# Nanobody mutations at the interface with an ABM domain-containing protein

The target is an ABM domain-containing protein from Ignavibacteria.

Target sequence: MKYFITIWQYKINPERKDEFENLYGQSGEWITLFKKYKGYLKTELLKDLNNENTFLTLDYWDSKESFKYFKKNSVKEYSGIDKKGEDLTLSEKHIGEFTIKK

Starting nanobody, numbered sequentially along the chain: QVQLQESGGGLVQAGGSLRLSCAASGSLTSNTDMGWYRQAPGKQRELVAAIDSTGETIYANSVKGRFTISRDNAANTVYLQMNSLKPEDTAVYYCNVIDYDDNGDDTDYWGQGTQVTVSS

All structures and binding effects described here are computed predictions, not laboratory measurements.

## The CDR loops at the target's chain ends

The first mutant has aspartate in place of Gly104 in CDR3, and the modelled interaction gets weaker. In the starting design, the backbone of Gly104 hydrogen-bonds to the target's Lys101. An acid beside a lysine might seem a good match, but the mutant cannot be placed reliably on the target. This version of the loop may depend on the flexibility of glycine.

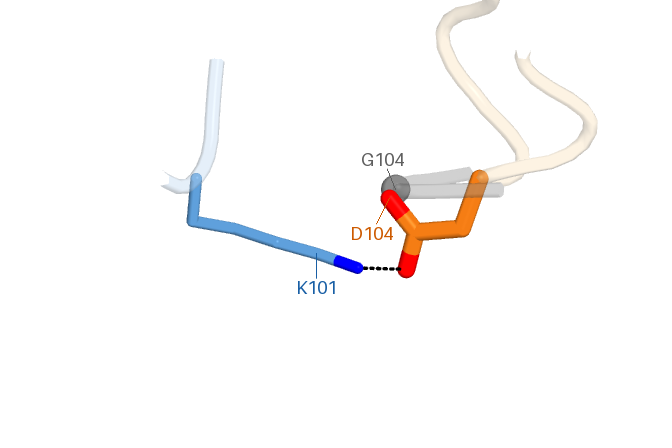
Aspartate in place of Gly104 near the target's Lys101, with the old side chain in gray, the new one in orange and target residues in blue. Dashes in these pictures mark polar contacts in a single prediction; the description keeps to bonds found in a majority of the models.

Glutamate in place of Asp33 (CDR1), together with tyrosine in place of Asp52 (CDR2), also weakens the modelled interaction. Both aspartates form salt bridges with the target's Lys102, and Asp33 also rests against the target's Met1 and hydrogen-bonds to its backbone. Glutamate keeps the charge but moves it outward, while tyrosine removes it. No dependable pose emerges, and either change could be responsible.

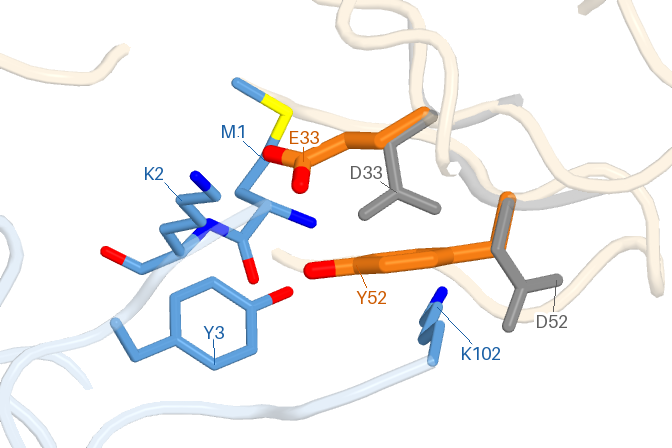
Glutamate at 33 and tyrosine at 52, overlaid on the earlier pose with the target's Met1, Lys2, Tyr3 and Lys102.

With methionine in place of Ala50 in CDR2, the modelled interaction is weaker. The alanine's methyl group lies against the target's Met1, whereas the mutant has no well-defined binding position. There is probably too little room here for a longer side chain, even a hydrophobic one.

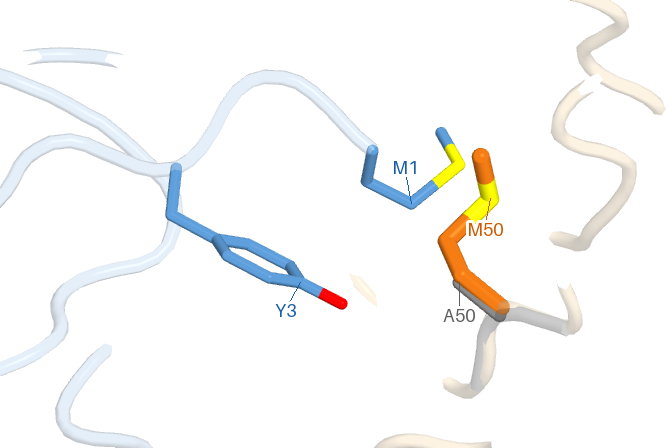
Methionine in place of Ala50, overlaid on the earlier pose with the target's Met1 and Tyr3.

Valine in place of Ile98 in CDR3 makes the modelled interaction stronger. Isoleucine touches the target's Met1 and Lys2, while valine, one carbon smaller, keeps only the Met1 contact. A lost contact does not explain the gain, although the smaller branched side chain may fit more easily beside the methionine. This mutant becomes the current lead.

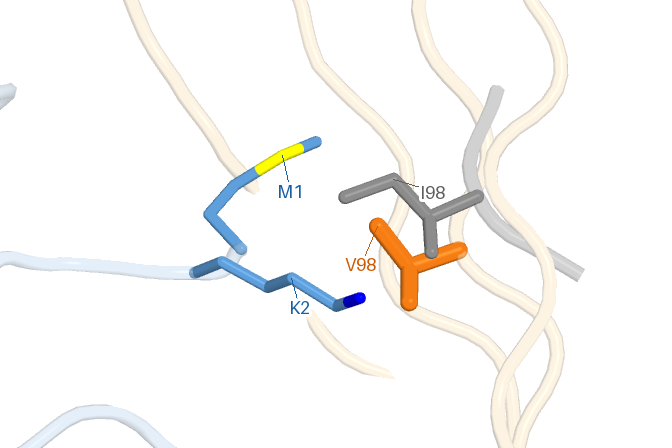
Valine in place of Ile98, with the target's Met1 and Lys2.

The next mutant combines valine in place of Asn31, leucine in place of Gly35 and tryptophan in place of Gly104. Its modelled interaction is much weaker than that of the current lead. In the lead, Asn31 and Gly35 of CDR1 only graze the target's Lys102 and Met1, respectively, and Gly104 makes its backbone hydrogen bond to Lys101. The mutant's pose is uncertain. Large side chains at former glycines could crowd the interface or distort the nanobody itself.

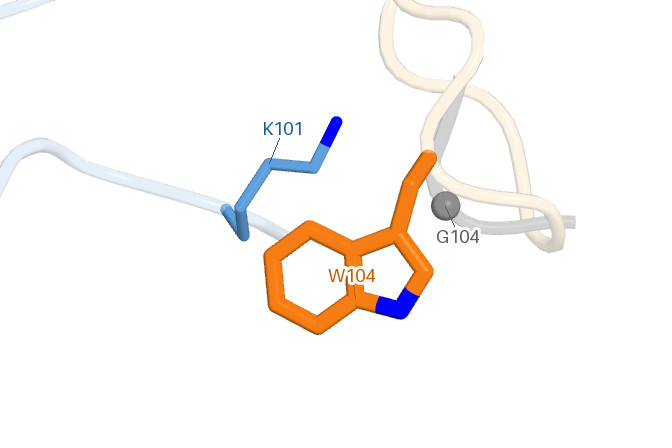
Tryptophan in place of Gly104, overlaid on the earlier pose with the target's Lys101.

Tyrosine in place of Asp33, valine in place of Ile58 and tryptophan in place of Tyr100 together weaken the modelled interaction sharply. In the current lead, Asp33 links the target's Met1 and Lys102, Ile58 of CDR2 sits against its Tyr3, Leu41 and Lys42, and Tyr100 of CDR3 lies along its Ile100 and Lys102. The mutant finds no clear placement. Losing the acid at 33 is a plausible cause, but the mutations are not separated.

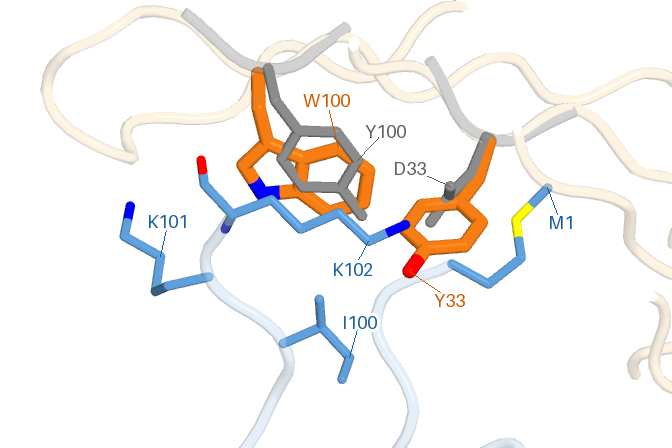
Tyrosine at 33 and tryptophan at 100, overlaid on the earlier pose with the target's Met1, Ile100, Lys101 and Lys102.

Within CDR3, asparagine in place of Tyr100, isoleucine in place of Gly104 and glutamate in place of Asp105 give a far weaker modelled interaction. Asparagine lacks the ring that covers the target's Ile100 and Lys102. Isoleucine may restrict the backbone that bonds to the target's Lys101, a residue Asp105 only brushes. Without a trustworthy pose, these explanations remain inferences.

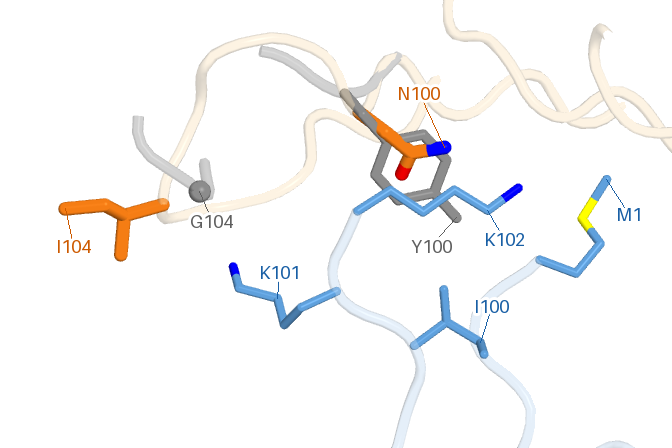
Asparagine at 100 and isoleucine at 104, overlaid on the earlier pose with the target's Met1, Ile100, Lys101 and Lys102.

A mutant with glutamate in place of Asp52, tyrosine in place of Val98 and tryptophan in place of Tyr100 has a weaker modelled interaction. Asp52 is only marginally in contact with the target's Lys102 in the current lead, and glutamate makes similarly faint contact with Lys102 and Tyr3. Tyr98 meets Lys102 instead of Met1, and Trp100 touches Lys102 without reaching the target's Ile100. Elsewhere, the nanobody's Asp33 no longer packs against Met1, nor its Asp106 against Lys2. The neighbouring rings seem to favor the end of the target chain at the expense of its start.

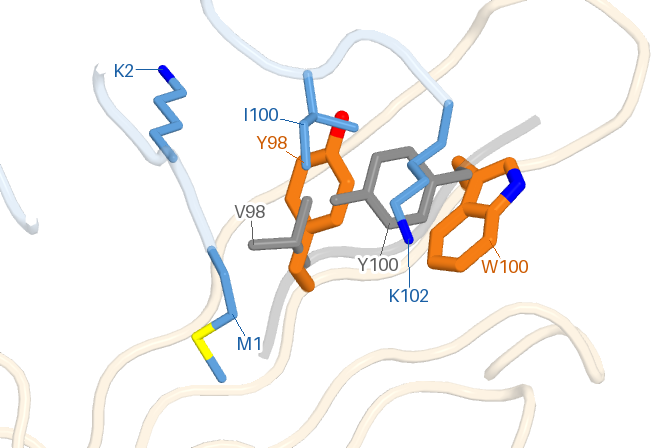
Tyrosine at 98 and tryptophan at 100, with the target's Met1, Lys2, Ile100 and Lys102.

Arginine in place of Asp108 in CDR3 leaves the modelled interaction much weaker. Asp108 has only a slight contact with the target's Lys2, yet this single mutation is enough to leave the pose unresolved. The charge reversal probably brings repulsion from a lysine-rich surface, so even a peripheral acid can matter.

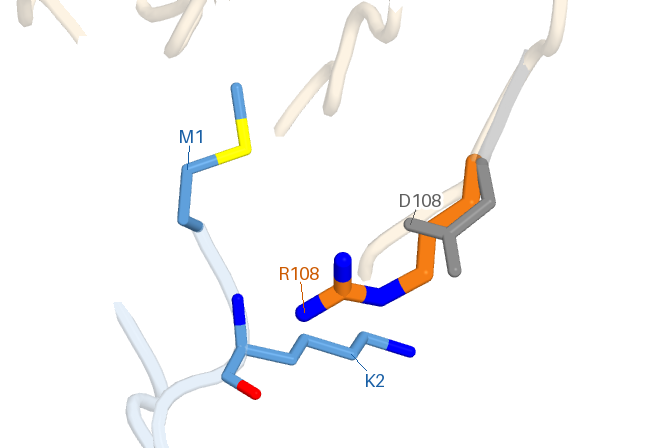
Arginine in place of Asp108, overlaid on the earlier pose with the target's Met1 and Lys2.

When isoleucine in place of Ala50 is paired with tryptophan in place of Gly104, the modelled interaction weakens greatly. Ala50 adjoins the target's Met1 and Gly104 bonds to its Lys101, but no credible arrangement is found for the bulkier pair. The result agrees with the crowding inferred for methionine at 50, although the tryptophan could also account for it.

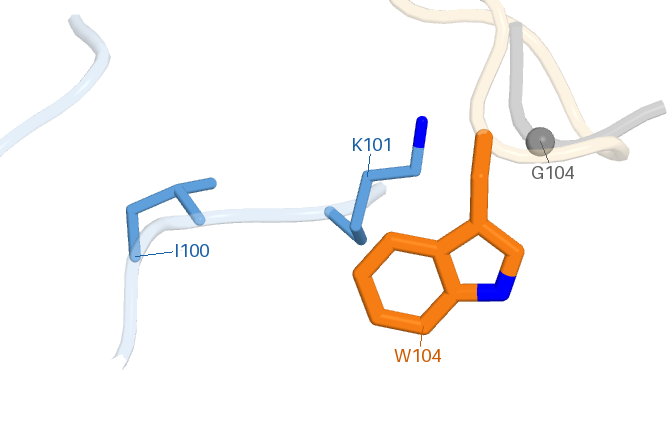
Tryptophan in place of Gly104, overlaid on the earlier pose with the target's Ile100 and Lys101.

## The Met1 site and the neighbouring Leu41 strand

Glutamine in place of Asp33, with leucine in place of Tyr59 in CDR2, produces a much weaker modelled interaction. Glutamine can still form hydrogen bonds, but it is longer than aspartate and cannot make the salt bridge to the target's Lys102. Tyr59 only skims the target's Leu41. The change at 33 is therefore the likelier cause, though the mutant's position is too uncertain to show this.

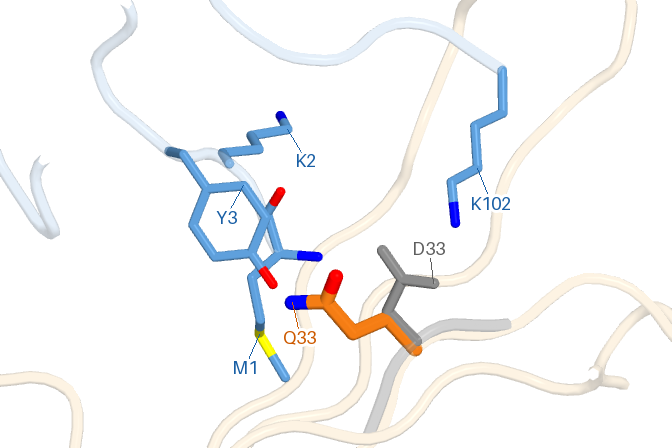
Glutamine in place of Asp33, overlaid on the earlier pose with the target's Met1, Lys2, Tyr3 and Lys102.

The modelled interaction for serine in place of Gly35, glutamate in place of Asn96 and glycine in place of Tyr100 is far weaker. In the current lead, the target's Met1 lies against Asn96 of CDR3 and lightly against Gly35. The mutations add bulk and charge beside that nonpolar side chain and remove the ring that meets the target's Ile100 and Lys102. Any of these could explain why no settled pose appears.

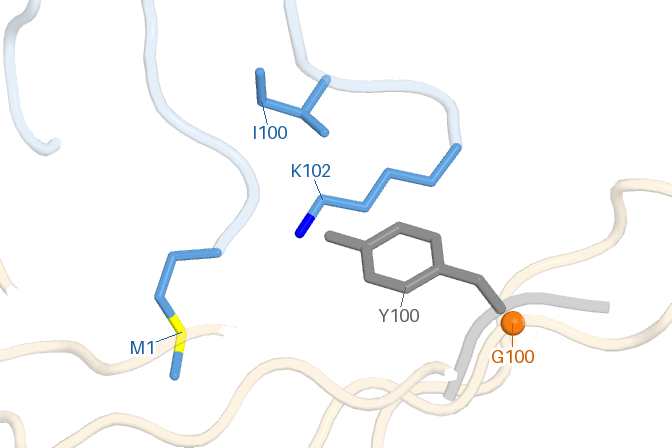
Glycine in place of Tyr100, overlaid on the earlier pose with the target's Met1, Ile100 and Lys102.

With glutamine in place of Met34 (CDR1), glycine in place of Tyr59 and asparagine in place of Asp105, the modelled interaction gets stronger. Positions 34 and 59 remain at the fringe of the target's Met1 and Leu41, respectively. Asn105 makes no lasting contact, whereas Asp105 lightly touches Lys101. Away from the mutations, the framework residue Asn61 gains contact with Lys35 in a target helix. The contacts at the mutated sites do not explain the improvement, which may reflect a small shift in how the nanobody sits. All three mutations carry forward into the current lead.

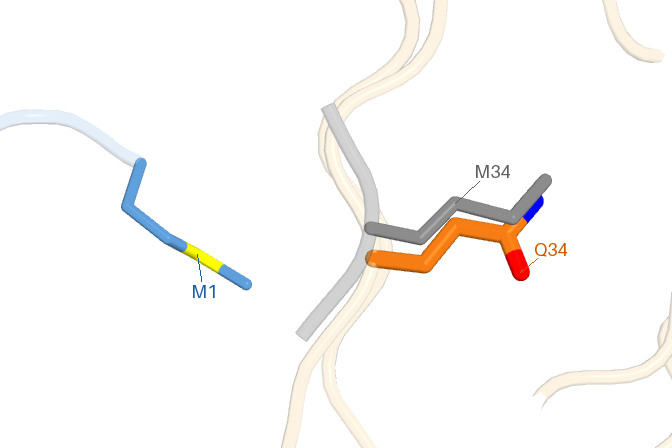
Glutamine in place of Met34, with the target's Met1.

## CDR3 and the target's lysines

Tryptophan in place of Tyr100, combined with aspartate in place of Gly104, strengthens the modelled interaction. In the current lead, Tyr100 rests only on the target's Lys102, whereas the larger tryptophan spans Met1, Lys2, Ile100 and Lys102, joining both ends of the target chain. Asp104 gives up the backbone hydrogen bond to Lys101 and has no persistent target contact. The nanobody also regains the salt bridge from Asp52 to Lys102 and the contact between Val98 and Met1, both of which had faded in the lead.

The broad reach of tryptophan is an attractive explanation, but this mutant does not isolate it. Both mutations appear in earlier, weaker mutants, Asp104 on its own, so their effects seem to depend on the surrounding sequence. The pair is retained in the current lead.

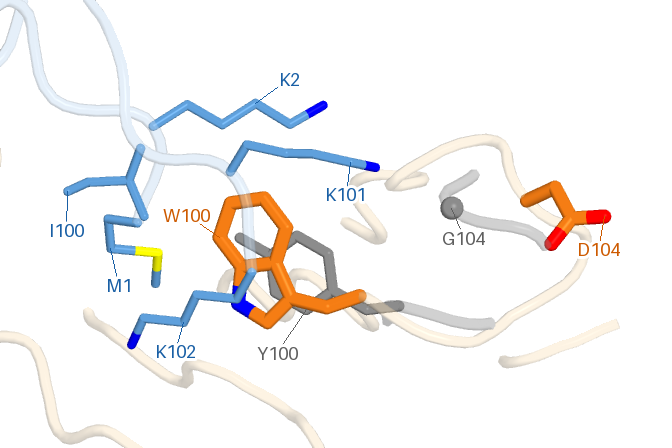
Tryptophan at 100 and aspartate at 104, with the target's Met1, Lys2, Ile100, Lys101 and Lys102.

For tryptophan in place of Gly59, aspartate in place of Val98 and tyrosine in place of Asp106, the modelled interaction is much weaker. In the current lead, Gly59 is at the edge of the target's Leu41 and Val98 lies against its Met1. Asp106 forms a salt bridge with the target's Lys101 and a backbone hydrogen bond to Lys2. The mutant cannot be positioned with confidence, plausibly because it puts a charge beside the methionine and removes an acid facing a lysine.

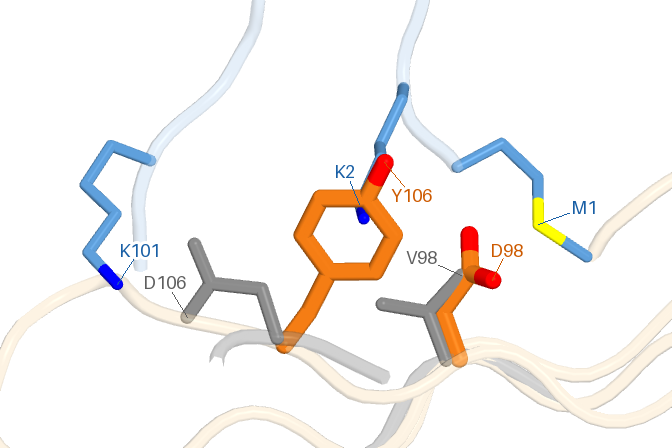
Aspartate at 98 and tyrosine at 106, overlaid on the earlier pose with the target's Met1, Lys2 and Lys101.

Glutamine in place of Asp33, valine in place of Asn96 and tyrosine in place of Asp108 weaken the modelled interaction substantially. Asp33 and Asp108 pair with the target's Lys102 and Lys2, respectively, in the current lead, and Asn96 borders its Met1. The mutant lacks both acids and has no reliable pose. Lost charge pairing is a likely cause, and the effect of valine alone is unknown.

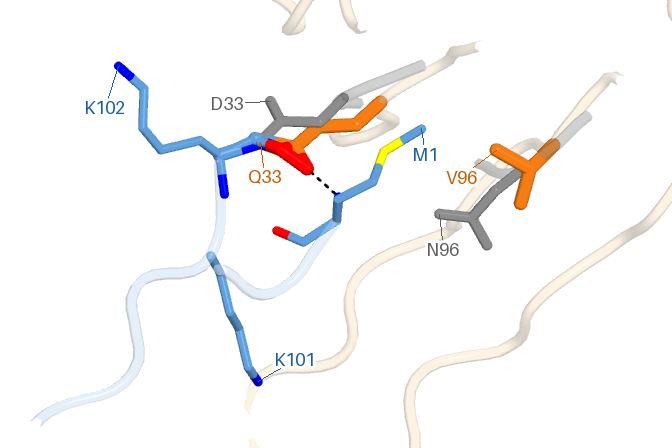
Glutamine at 33 and valine at 96, overlaid on the earlier pose with the target's Met1, Lys101 and Lys102.

## The interface as a whole

The best design overall carries Gln34, Gly59, Val98, Trp100, Asp104 and Asn105. Its modelled interaction is much stronger than that of the starting nanobody, and its interface is predicted with moderate confidence.

Final nanobody: QVQLQESGGGLVQAGGSLRLSCAASGSLTSNTDQGWYRQAPGKQRELVAAIDSTGETIGANSVKGRFTISRDNAANTVYLQMNSLKPEDTAVYYCNVVDWDDNDNDTDYWGQGTQVTVSS

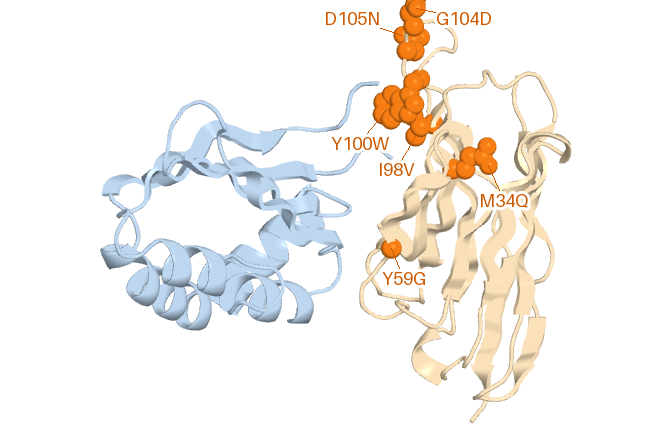
The whole final complex, with the target in pale blue, the nanobody in pale orange and the side chains that differ from the start as orange spheres.

The predictions favor a close fit around the target's Met1, provided by a small alanine at nanobody position 50, a neutral asparagine at 96 and a compact, nonpolar valine at 98. In this setting, tryptophan at 100 covers both ends of the target chain. Aspartates match the surrounding lysines, with Asp33 and Asp52 facing the target's Lys102, Asp106 facing Lys101 and Asp108 facing Lys2. Every mutant that replaces Asp33, even with glutamate, is predicted to be weaker, although each carries other mutations too.

A second patch calls for aliphatic side chains, with the nanobody's Leu47 and Ile58 against the target's Tyr3 and Leu41. Around it, framework Asn61 hydrogen-bonds to the backbone of the target's Tyr40, Gln44 bonds to its Ser63 and Ser66, and Glu46 pairs with its Lys38. Of these nanobody positions only 58 is varied, so their value is inferred mainly from the modelled structure.

The predictions argue against positive charge at 108 and extra bulk at 50. Less directly, because the evidence comes from combined mutations, they also disfavor removing the lysine-facing acids, placing charge or an aromatic ring at 98, losing the ring at 100 and putting large hydrophobic side chains at 104.